Researcher: A tryptophan, one of an adjacent pair on a helix, stands out at this site on a VanZ-like domain-containing protein from Phycisphaerae. The target sequence is: MNSAHGPLRPLARIAFVLYTTALLTATHWPGFSVSGPIDRTDLVIHCGAFCIWACLFYLARFVGGTCPTRRLIWTGVVGICFAAFDESTQPLFQRVFDWWDLLADCVGVLFGLGLIASARRVWPMFRGDLGS

The starting antibody Fv is: VH: DVQLQESGPSLVKPSQTLSLTCSVTGDSIFFHSWSWIRKFPGNRLEYMGYVGFSDFAYYNPSLKSRISITRDTSKNQYYLDLNSVTTEDTATYYCANIKYYYWGQGTLVTVSA VL: DIVLTQSPATLSVTPGNSVSLSCRASQSSVTVVHWYQQKSHESPRLLIKATSILESGIPSRFSGSGSGTDFTLSINSVETEDFGMYFCQQNLGYTLTFGGGTKLEIK

Computed backbone of the complex, before any changes:
Amino acid sequence: MNSAHGPLRPLARIAFVLYTTALLTATHWPGFSVSGPIDRTDLVIHCGAFCIWACLFYLARFVGGTCPTRRLIWTGVVGICFAAFDESTQPLFQRVFDWWDLLADCVGVLFGLGLIASARRVWPMFRGDLGS
Amino acid sequence: DVQLQESGPSLVKPSQTLSLTCSVTGDSIFFHSWSWIRKFPGNRLEYMGYVGFSDFAYYNPSLKSRISITRDTSKNQYYLDLNSVTTEDTATYYCANIKYYYWGQGTLVTVSA
Amino acid sequence: DIVLTQSPATLSVTPGNSVSLSCRASQSSVTVVHWYQQKSHESPRLLIKATSILESGIPSRFSGSGSGTDFTLSINSVETEDFGMYFCQQNLGYTLTFGGGTKLEIK
Repeated sequence: MNSAHGPLRPLARIAFVLYTTALLTATHWPGFSVSGPIDRTDLVIHCGAFCIWACLFYLARFVGGTCPTRRLIWTGVVGICFAAFDESTQPLFQRVFDWWDLLADCVGVLFGLGLIASARRVWPMFRGDLGS
Repeated sequence: DVQLQESGPSLVKPSQTLSLTCSVTGDSIFFHSWSWIRKFPGNRLEYMGYVGFSDFAYYNPSLKSRISITRDTSKNQYYLDLNSVTTEDTATYYCANIKYYYWGQGTLVTVSA
Repeated sequence: DIVLTQSPATLSVTPGNSVSLSCRASQSSVTVVHWYQQKSHESPRLLIKATSILESGIPSRFSGSGSGTDFTLSINSVETEDFGMYFCQQNLGYTLTFGGGTKLEIK
């Protein structure tokens, strides 16, 4: 018995809101930066953060109804729009608009879509409950 | 570990084009936006513009018709061209990265007949 | 345009004393400023980012604060290497501007 709409949706929505709030706070906090061992380590973090965002958005089921394909499409569309919004509003907090950050965000959303699609293929082998 | 070094002529005649080069070491210029800033003799600083992703450039409106900022990622350099200079363009010119607060040493350019 | 007004233009101080440098923004939308030090024949050096965040490698005698449109750089127990020019800078929406500077000099 699949229960994809049961207790997981309220939890996913709460997690999504908290995560999105934390992400926007980090990307808009004046002077906040992340450094690492390579040039532009922050791009890897951007990619990972938006990958997680896309997965949480998909699980939250705000759009696309019960159709997994429609949910994936909306996750991609909303994710790209969110990345554009996130990056383009950063100058209001004295941060710099950076095309590489936007690109990394978009790539992260695409990786998230890939993970979701892969999970749906693997899950049917055992239970088949990510589609419903 | 990122270092920026300005180079070019120290004297330019009025009506000519001022051309400067910024050489960057320590990081690739490909992944960043790179700025020019100048300091006038009275210690007034003026932001001139930047070049970045896909050679997109932004210019201070006060300079818009005279300025060009370009880059060559294969040489890890970016450039300033300021056309039709006057003695009022005499300043110390700095290359900079505003996002990461990198600054070059600066180069004094005097515009004089 | 966003104007940053620094005061005083020149500040004379005996080493060992503490000082405060002022920067006022013309618009309340400027919620933070950055502080630079520039000595003769040197590039500007970032001291404080986002009003109060001390840059790595900068002595703890430097600190920054802000309230409304008024921003302050404080130097506790000024040392002889601290003399020079100090600038505040803002970059709201790529409107990047600098203050006129405060010269810190020996009394």

Modeller: The structures and binding effects we discuss are plausible, but computed rather than measured. Numbering is sequential along each chain; H: and L: mark the antibody's heavy and light chains, and target residues have no prefix. Each variant is built on and compared with the best design so far, the template.

Researcher: In CDR-H3, H:K99 forms salt bridges with D98 and D101 and touches V96, but lies near the positive R40. What does H:K99->F do?

Modeller: Predicted binding is reduced. Phenylalanine keeps only the V96 contact, so the salt bridges probably outweigh any repulsion from R40.

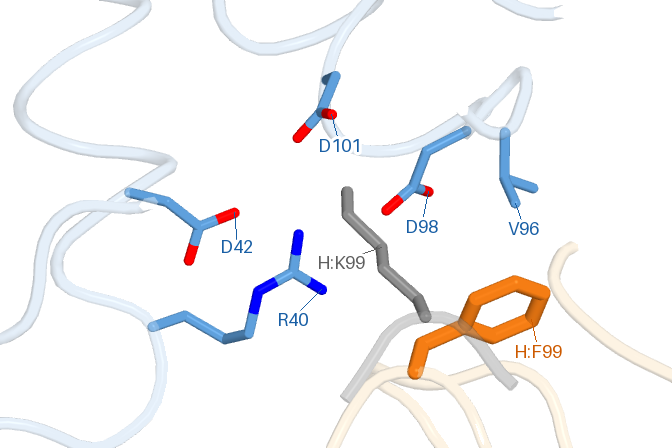
H:K99->F beside R40, D42, V96, D98 and D101, with the old side chain gray, the new orange and target residues blue. These views use one predicted model apiece and draw its polar contacts as dashes; a bond that most other predictions lack is treated as absent in the text.

Researcher: H:D27 in CDR-H1 rests against D39, another acid. What about H:D27->R?

Modeller: It is expected to enhance affinity and becomes the template. Arginine forms a salt bridge with D39, presumably turning repulsion into attraction.

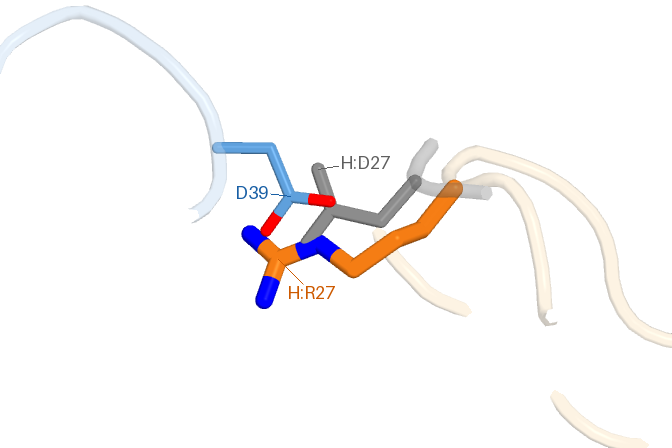
H:D27->R beside D39.

Researcher: And H:Y100->D/L:V30->K? The CDR-H3 tyrosine hydrogen-bonds to R40, while the CDR-L1 valine grazes Q94.

Modeller: This variant underperforms in silico. Aspartate finds no stable partner, despite the opposite charge on R40, and lysine still only grazes Q94. The lost hydrogen bond may be responsible, though the edits are not separated.

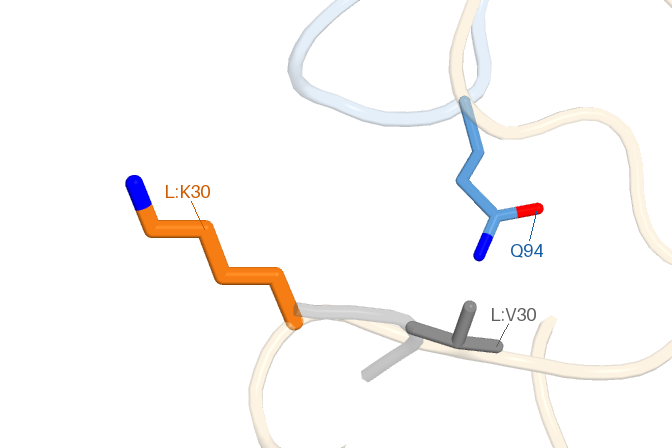
L:V30->K beside Q94.

Researcher: H:H32 in CDR-H1 hydrogen-bonds to D39 and lies against both D39 and R40. How does H:H32->N fare?

Modeller: It is expected to reduce affinity. Asparagine hardly reaches either residue, suggesting that polarity cannot replace the ring's size and shape.

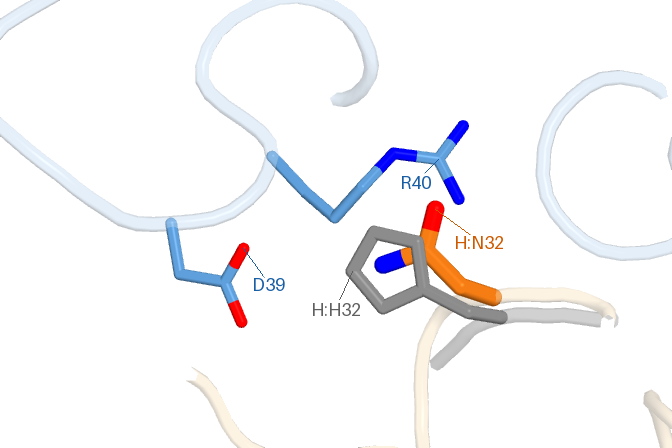
H:H32->N beside D39 and R40.

Researcher: Consider H:R27->D/L:N91->F. The arginine pairs with D39, and the CDR-L3 asparagine makes a backbone hydrogen bond to Q94.

Modeller: Predicted binding is reduced. Phenylalanine retains the backbone bond and settles against Q94, R95 and V96, but aspartate loses hold of D39. Undoing the earlier charge swap probably costs more than any benefit from the ring.

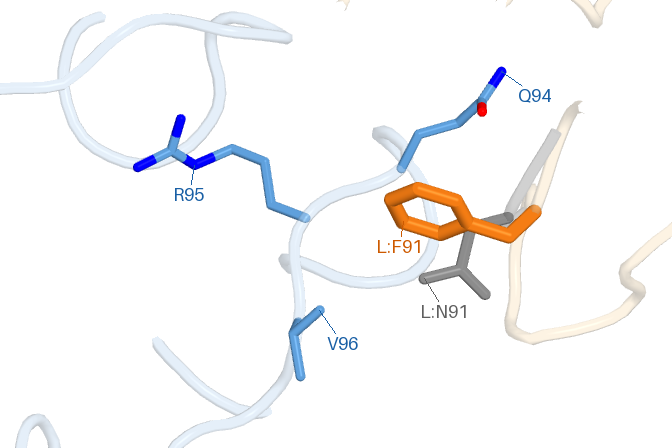
L:N91->F beside Q94, R95 and V96.

Researcher: L:A50 in CDR-L2 sits against P30. What happens with L:A50->G?

Modeller: Glycine underperforms in silico. It scarcely meets P30, so alanine's methyl group likely provides a useful nonpolar contact.

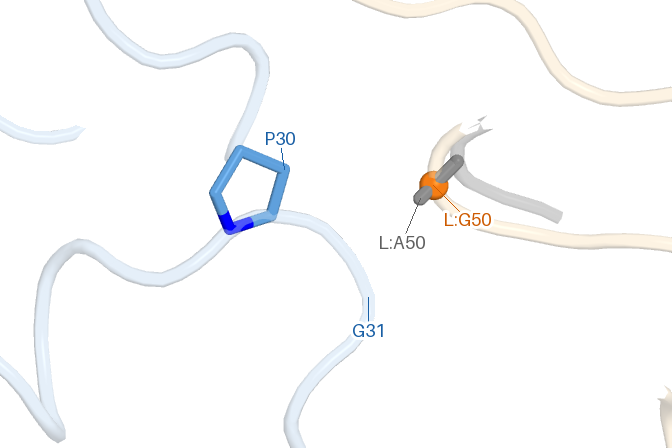
L:A50->G beside P30 and G31.

Researcher: What about H:G52->P/L:G93->L? The CDR-H2 glycine has no lasting contact, and the CDR-L3 glycine bonds backbone to backbone with P91.

Modeller: Predicted binding is improved, and both edits enter the template. Proline rests against W99 and makes a backbone hydrogen bond to W100. Leucine keeps the P91 bond while covering P91 and L92, and CDR-H3 gains contact with V96 and D98. Filling space beside nonpolar residues probably helps, though neither edit can take sole credit.

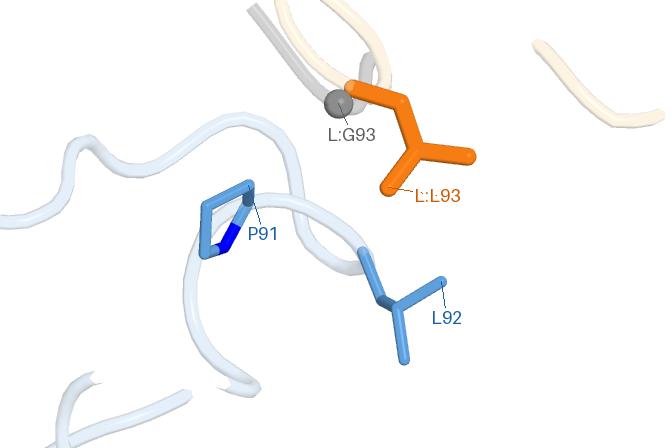
L:G93->L beside P91 and L92.

Researcher: H:F31 in CDR-H1 touches R40 and W100, with a backbone hydrogen bond to R40, and L:I53 in CDR-L2 touches G31. What does H:F31->I/L:I53->Q do?

Modeller: Predicted binding is essentially unchanged, so the template stays. Isoleucine keeps the R40 interactions and trades W100 for D39, while glutamine adds a hydrogen bond to the P30 backbone. H:Y100 gains a bond to D42, but H:F30 leaves W100. Gains and losses may cancel.

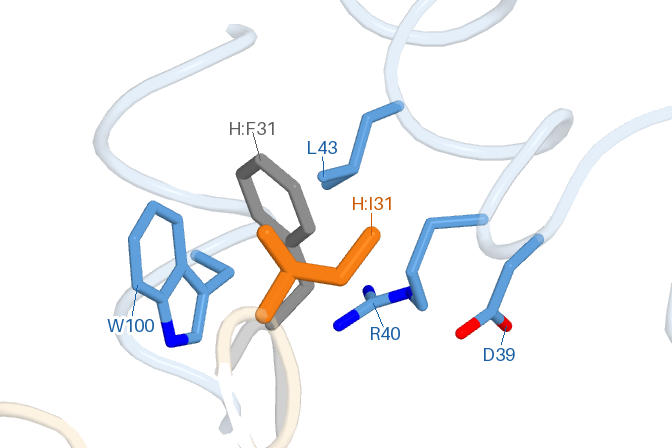
H:F31->I beside D39, R40, L43 and W100.

Researcher: And H:H32->K/H:Y50->I? The histidine engages D39 and R40, and the CDR-H2 tyrosine hydrogen-bonds to W99.

Modeller: This pair is expected to reduce affinity greatly. Lysine forms a salt bridge with D39 but loses histidine's close fit, and isoleucine has no stable contact. Either loss could matter, and the new charge pair apparently cannot compensate.

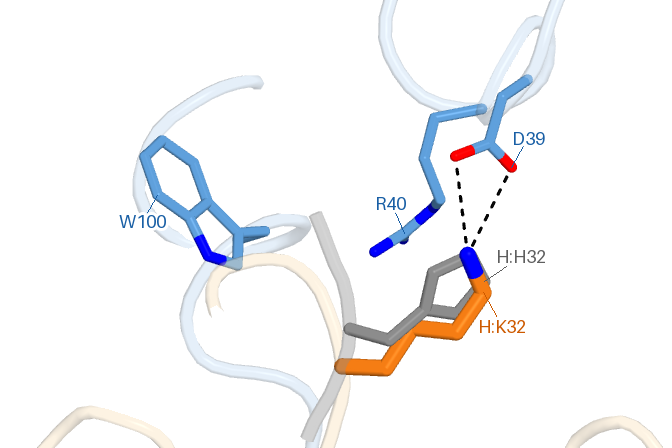
H:H32->K beside D39, R40 and W100.

Researcher: H:H32->N/H:Y100->F changes that same histidine and the tyrosine bonded to R40. How does it compare?

Modeller: It underperforms in silico. Asparagine again only skims D39 and R40, and phenylalanine, lacking the hydroxyl, loses R40. Since H:H32->N is unfavorable alone, the hydroxyl's own worth remains uncertain.

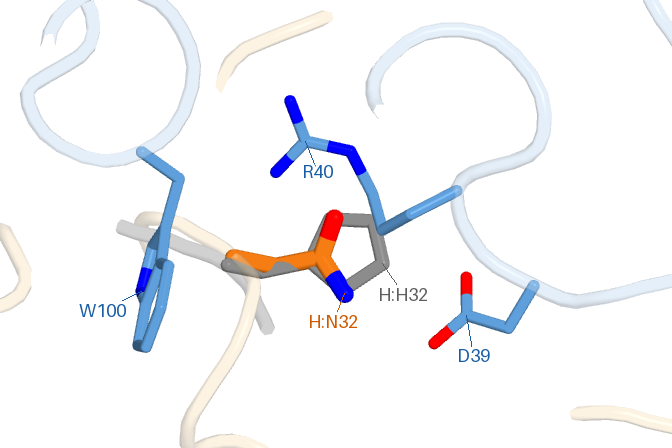
H:H32->N beside D39, R40 and W100.

Researcher: What of H:R27->D/L:Y94->F? The arginine pairs with D39, while the CDR-L3 tyrosine touches P91 and V96 and hydrogen-bonds to the F97 backbone.

Modeller: Predicted binding is reduced. Aspartate puts like charges together again. Phenylalanine touches P91 and F97 but lacks the hydrogen bond, which may add to the cost.

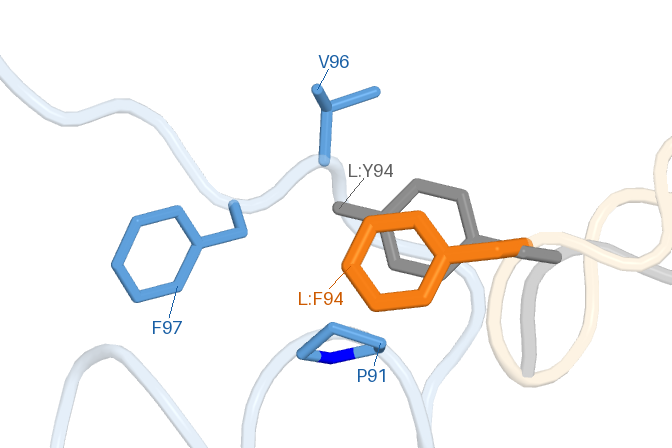
L:Y94->F beside P91, V96 and F97.

Researcher: H:F30 in CDR-H1 leans on W100, and L:T31 in CDR-L1 brushes Q94. What happens with H:F30->T/L:T31->H?

Modeller: The variant outperforms the template in silico and replaces it. Threonine hardly meets W100 and histidine has no persistent contact, so their own contacts do not explain the result. L:V30 and L:H34 gain hydrogen bonds to Q94, which may point to an indirect effect.

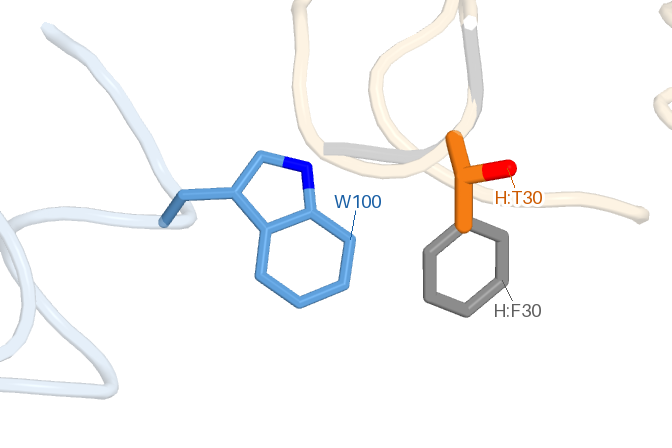
H:F30->T beside W100.

Researcher: Take L:K49->Y/L:Q90->L. The framework lysine touches G31 and hydrogen-bonds to its backbone and to S33, while the CDR-L3 glutamine just reaches Q94.

Modeller: Together they are expected to reduce affinity. Tyrosine lies against P30 and G31 without those bonds, and leucine remains peripheral. This target loop may prefer a polar partner, although contacts also shift elsewhere and either edit could contribute.

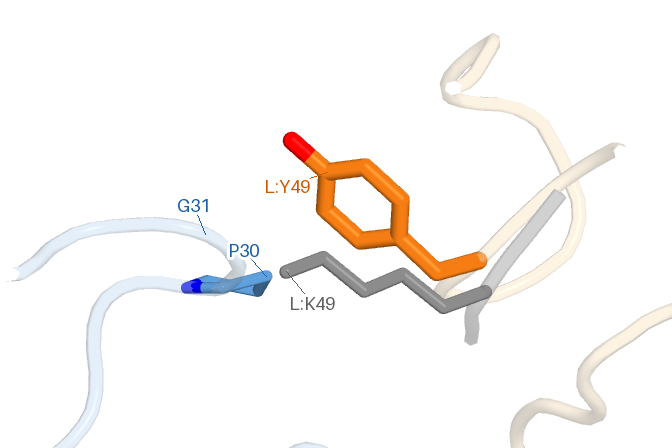
L:K49->Y beside P30 and G31, with the old binder overlaid on the new pose.

Researcher: And L:N91->S/L:Y94->R? The asparagine's backbone bonds to Q94, and the tyrosine engages P91, V96 and the F97 backbone.

Modeller: Predicted binding is sharply reduced. Serine adds a hydrogen bond to Q94, but arginine merely rests against F97. Across the interface, H:Y50 loses W99 and H:P52 loses its bond to W100, suggesting that the pair disturbs how the whole antibody sits.

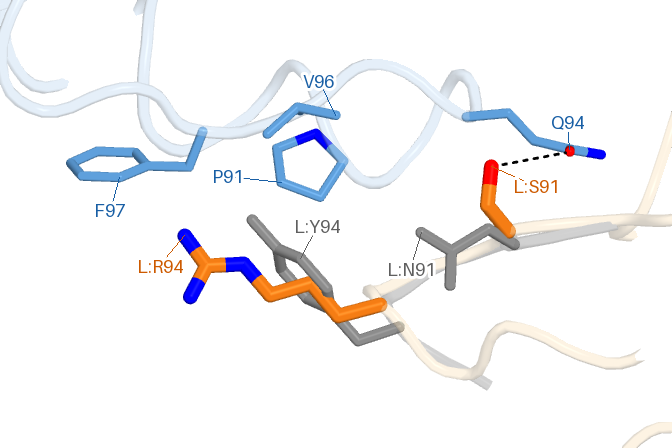
L:N91->S/L:Y94->R beside P91, Q94, V96 and F97.

Researcher: L:V30 now makes a backbone hydrogen bond to Q94. What does L:V30->I do?

Modeller: It performs about the same in silico, and valine stays. The bond persists, probably because an extra side-chain carbon matters little to a backbone contact.

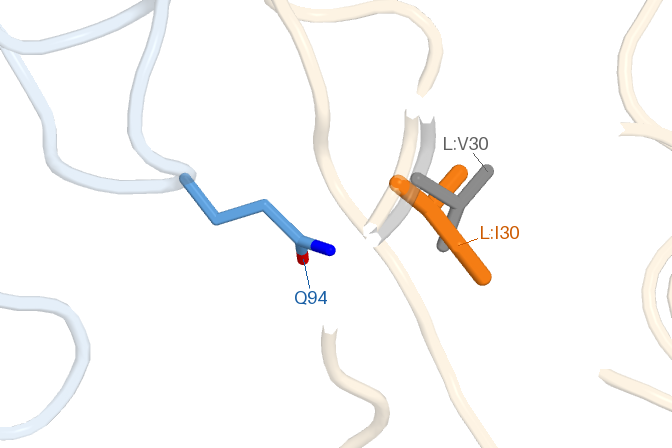
L:V30->I beside Q94.

Researcher: H:F56 in CDR-H2 lies against W99. How about H:F56->I?

Modeller: That edit is expected to reduce affinity. Isoleucine loses W99, H:Y50 no longer nestles against it, and the bond from H:P52 to W100 disappears. The aromatic ring likely supports the surrounding cluster.

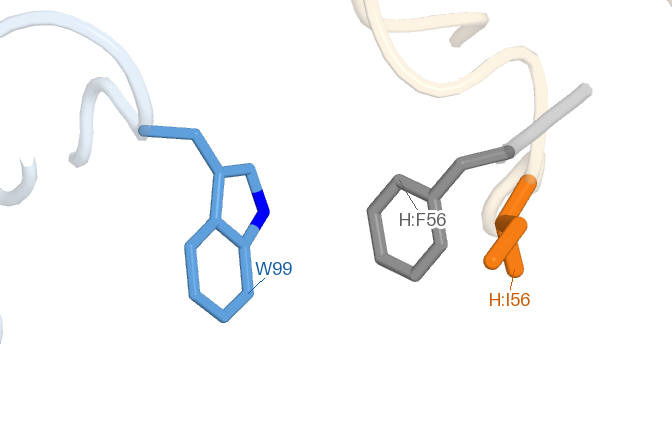
H:F56->I beside W99.

Researcher: Which design is best overall?

Modeller: The template carrying H:D27->R/H:F30->T/H:G52->P/L:T31->H/L:G93->L. It far outperforms the start in silico, and its interface is predicted with confidence. Its sequence is: VH: DVQLQESGPSLVKPSQTLSLTCSVTGRSITFHSWSWIRKFPGNRLEYMGYVPFSDFAYYNPSLKSRISITRDTSKNQYYLDLNSVTTEDTATYYCANIKYYYWGQGTLVTVSA VL: DIVLTQSPATLSVTPGNSVSLSCRASQSSVHVVHWYQQKSHESPRLLIKATSILESGIPSRFSGSGSGTDFTLSINSVETEDFGMYFCQQNLLYTLTFGGGTKLEIK

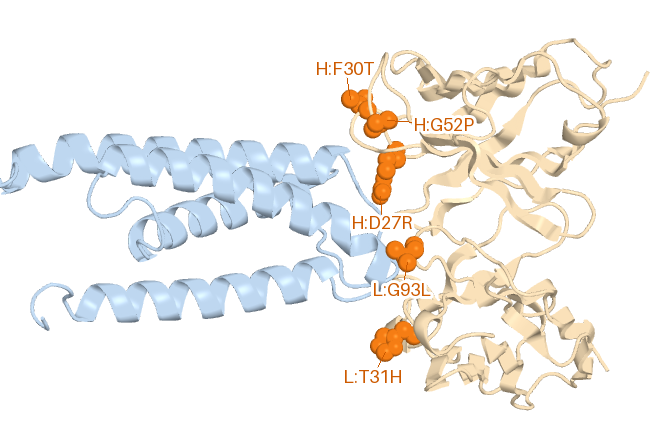
The whole final complex, with the target pale blue, the binder pale orange and side chains that differ from the start as orange spheres.

Researcher: So what does this target want from a binder?

Modeller: The predictions favor positive side chains facing its acids, with H:R27 at D39 and H:K99 at D98 and D101. They also favor the ring of H:H32 against D39 and R40, aromatic H:F56 on W99, and the methyl of L:A50 on P30. Single edits support each of these.

Paired edits give less certain support to nonpolar H:P52 beside the tryptophans and L:L93 over P91 and L92. The same goes for hydrogen-bonding tyrosines at H:Y50, H:Y100 and L:Y94, and for L:K49 beside G31 and S33. Q94 is held largely by light-chain backbone.

The predictions argue against an acid facing D39, against shrinking side chains that fit closely at H:H32, H:F56 or L:A50, and against trading established salt bridges or hydrogen bonds for nonpolar bulk.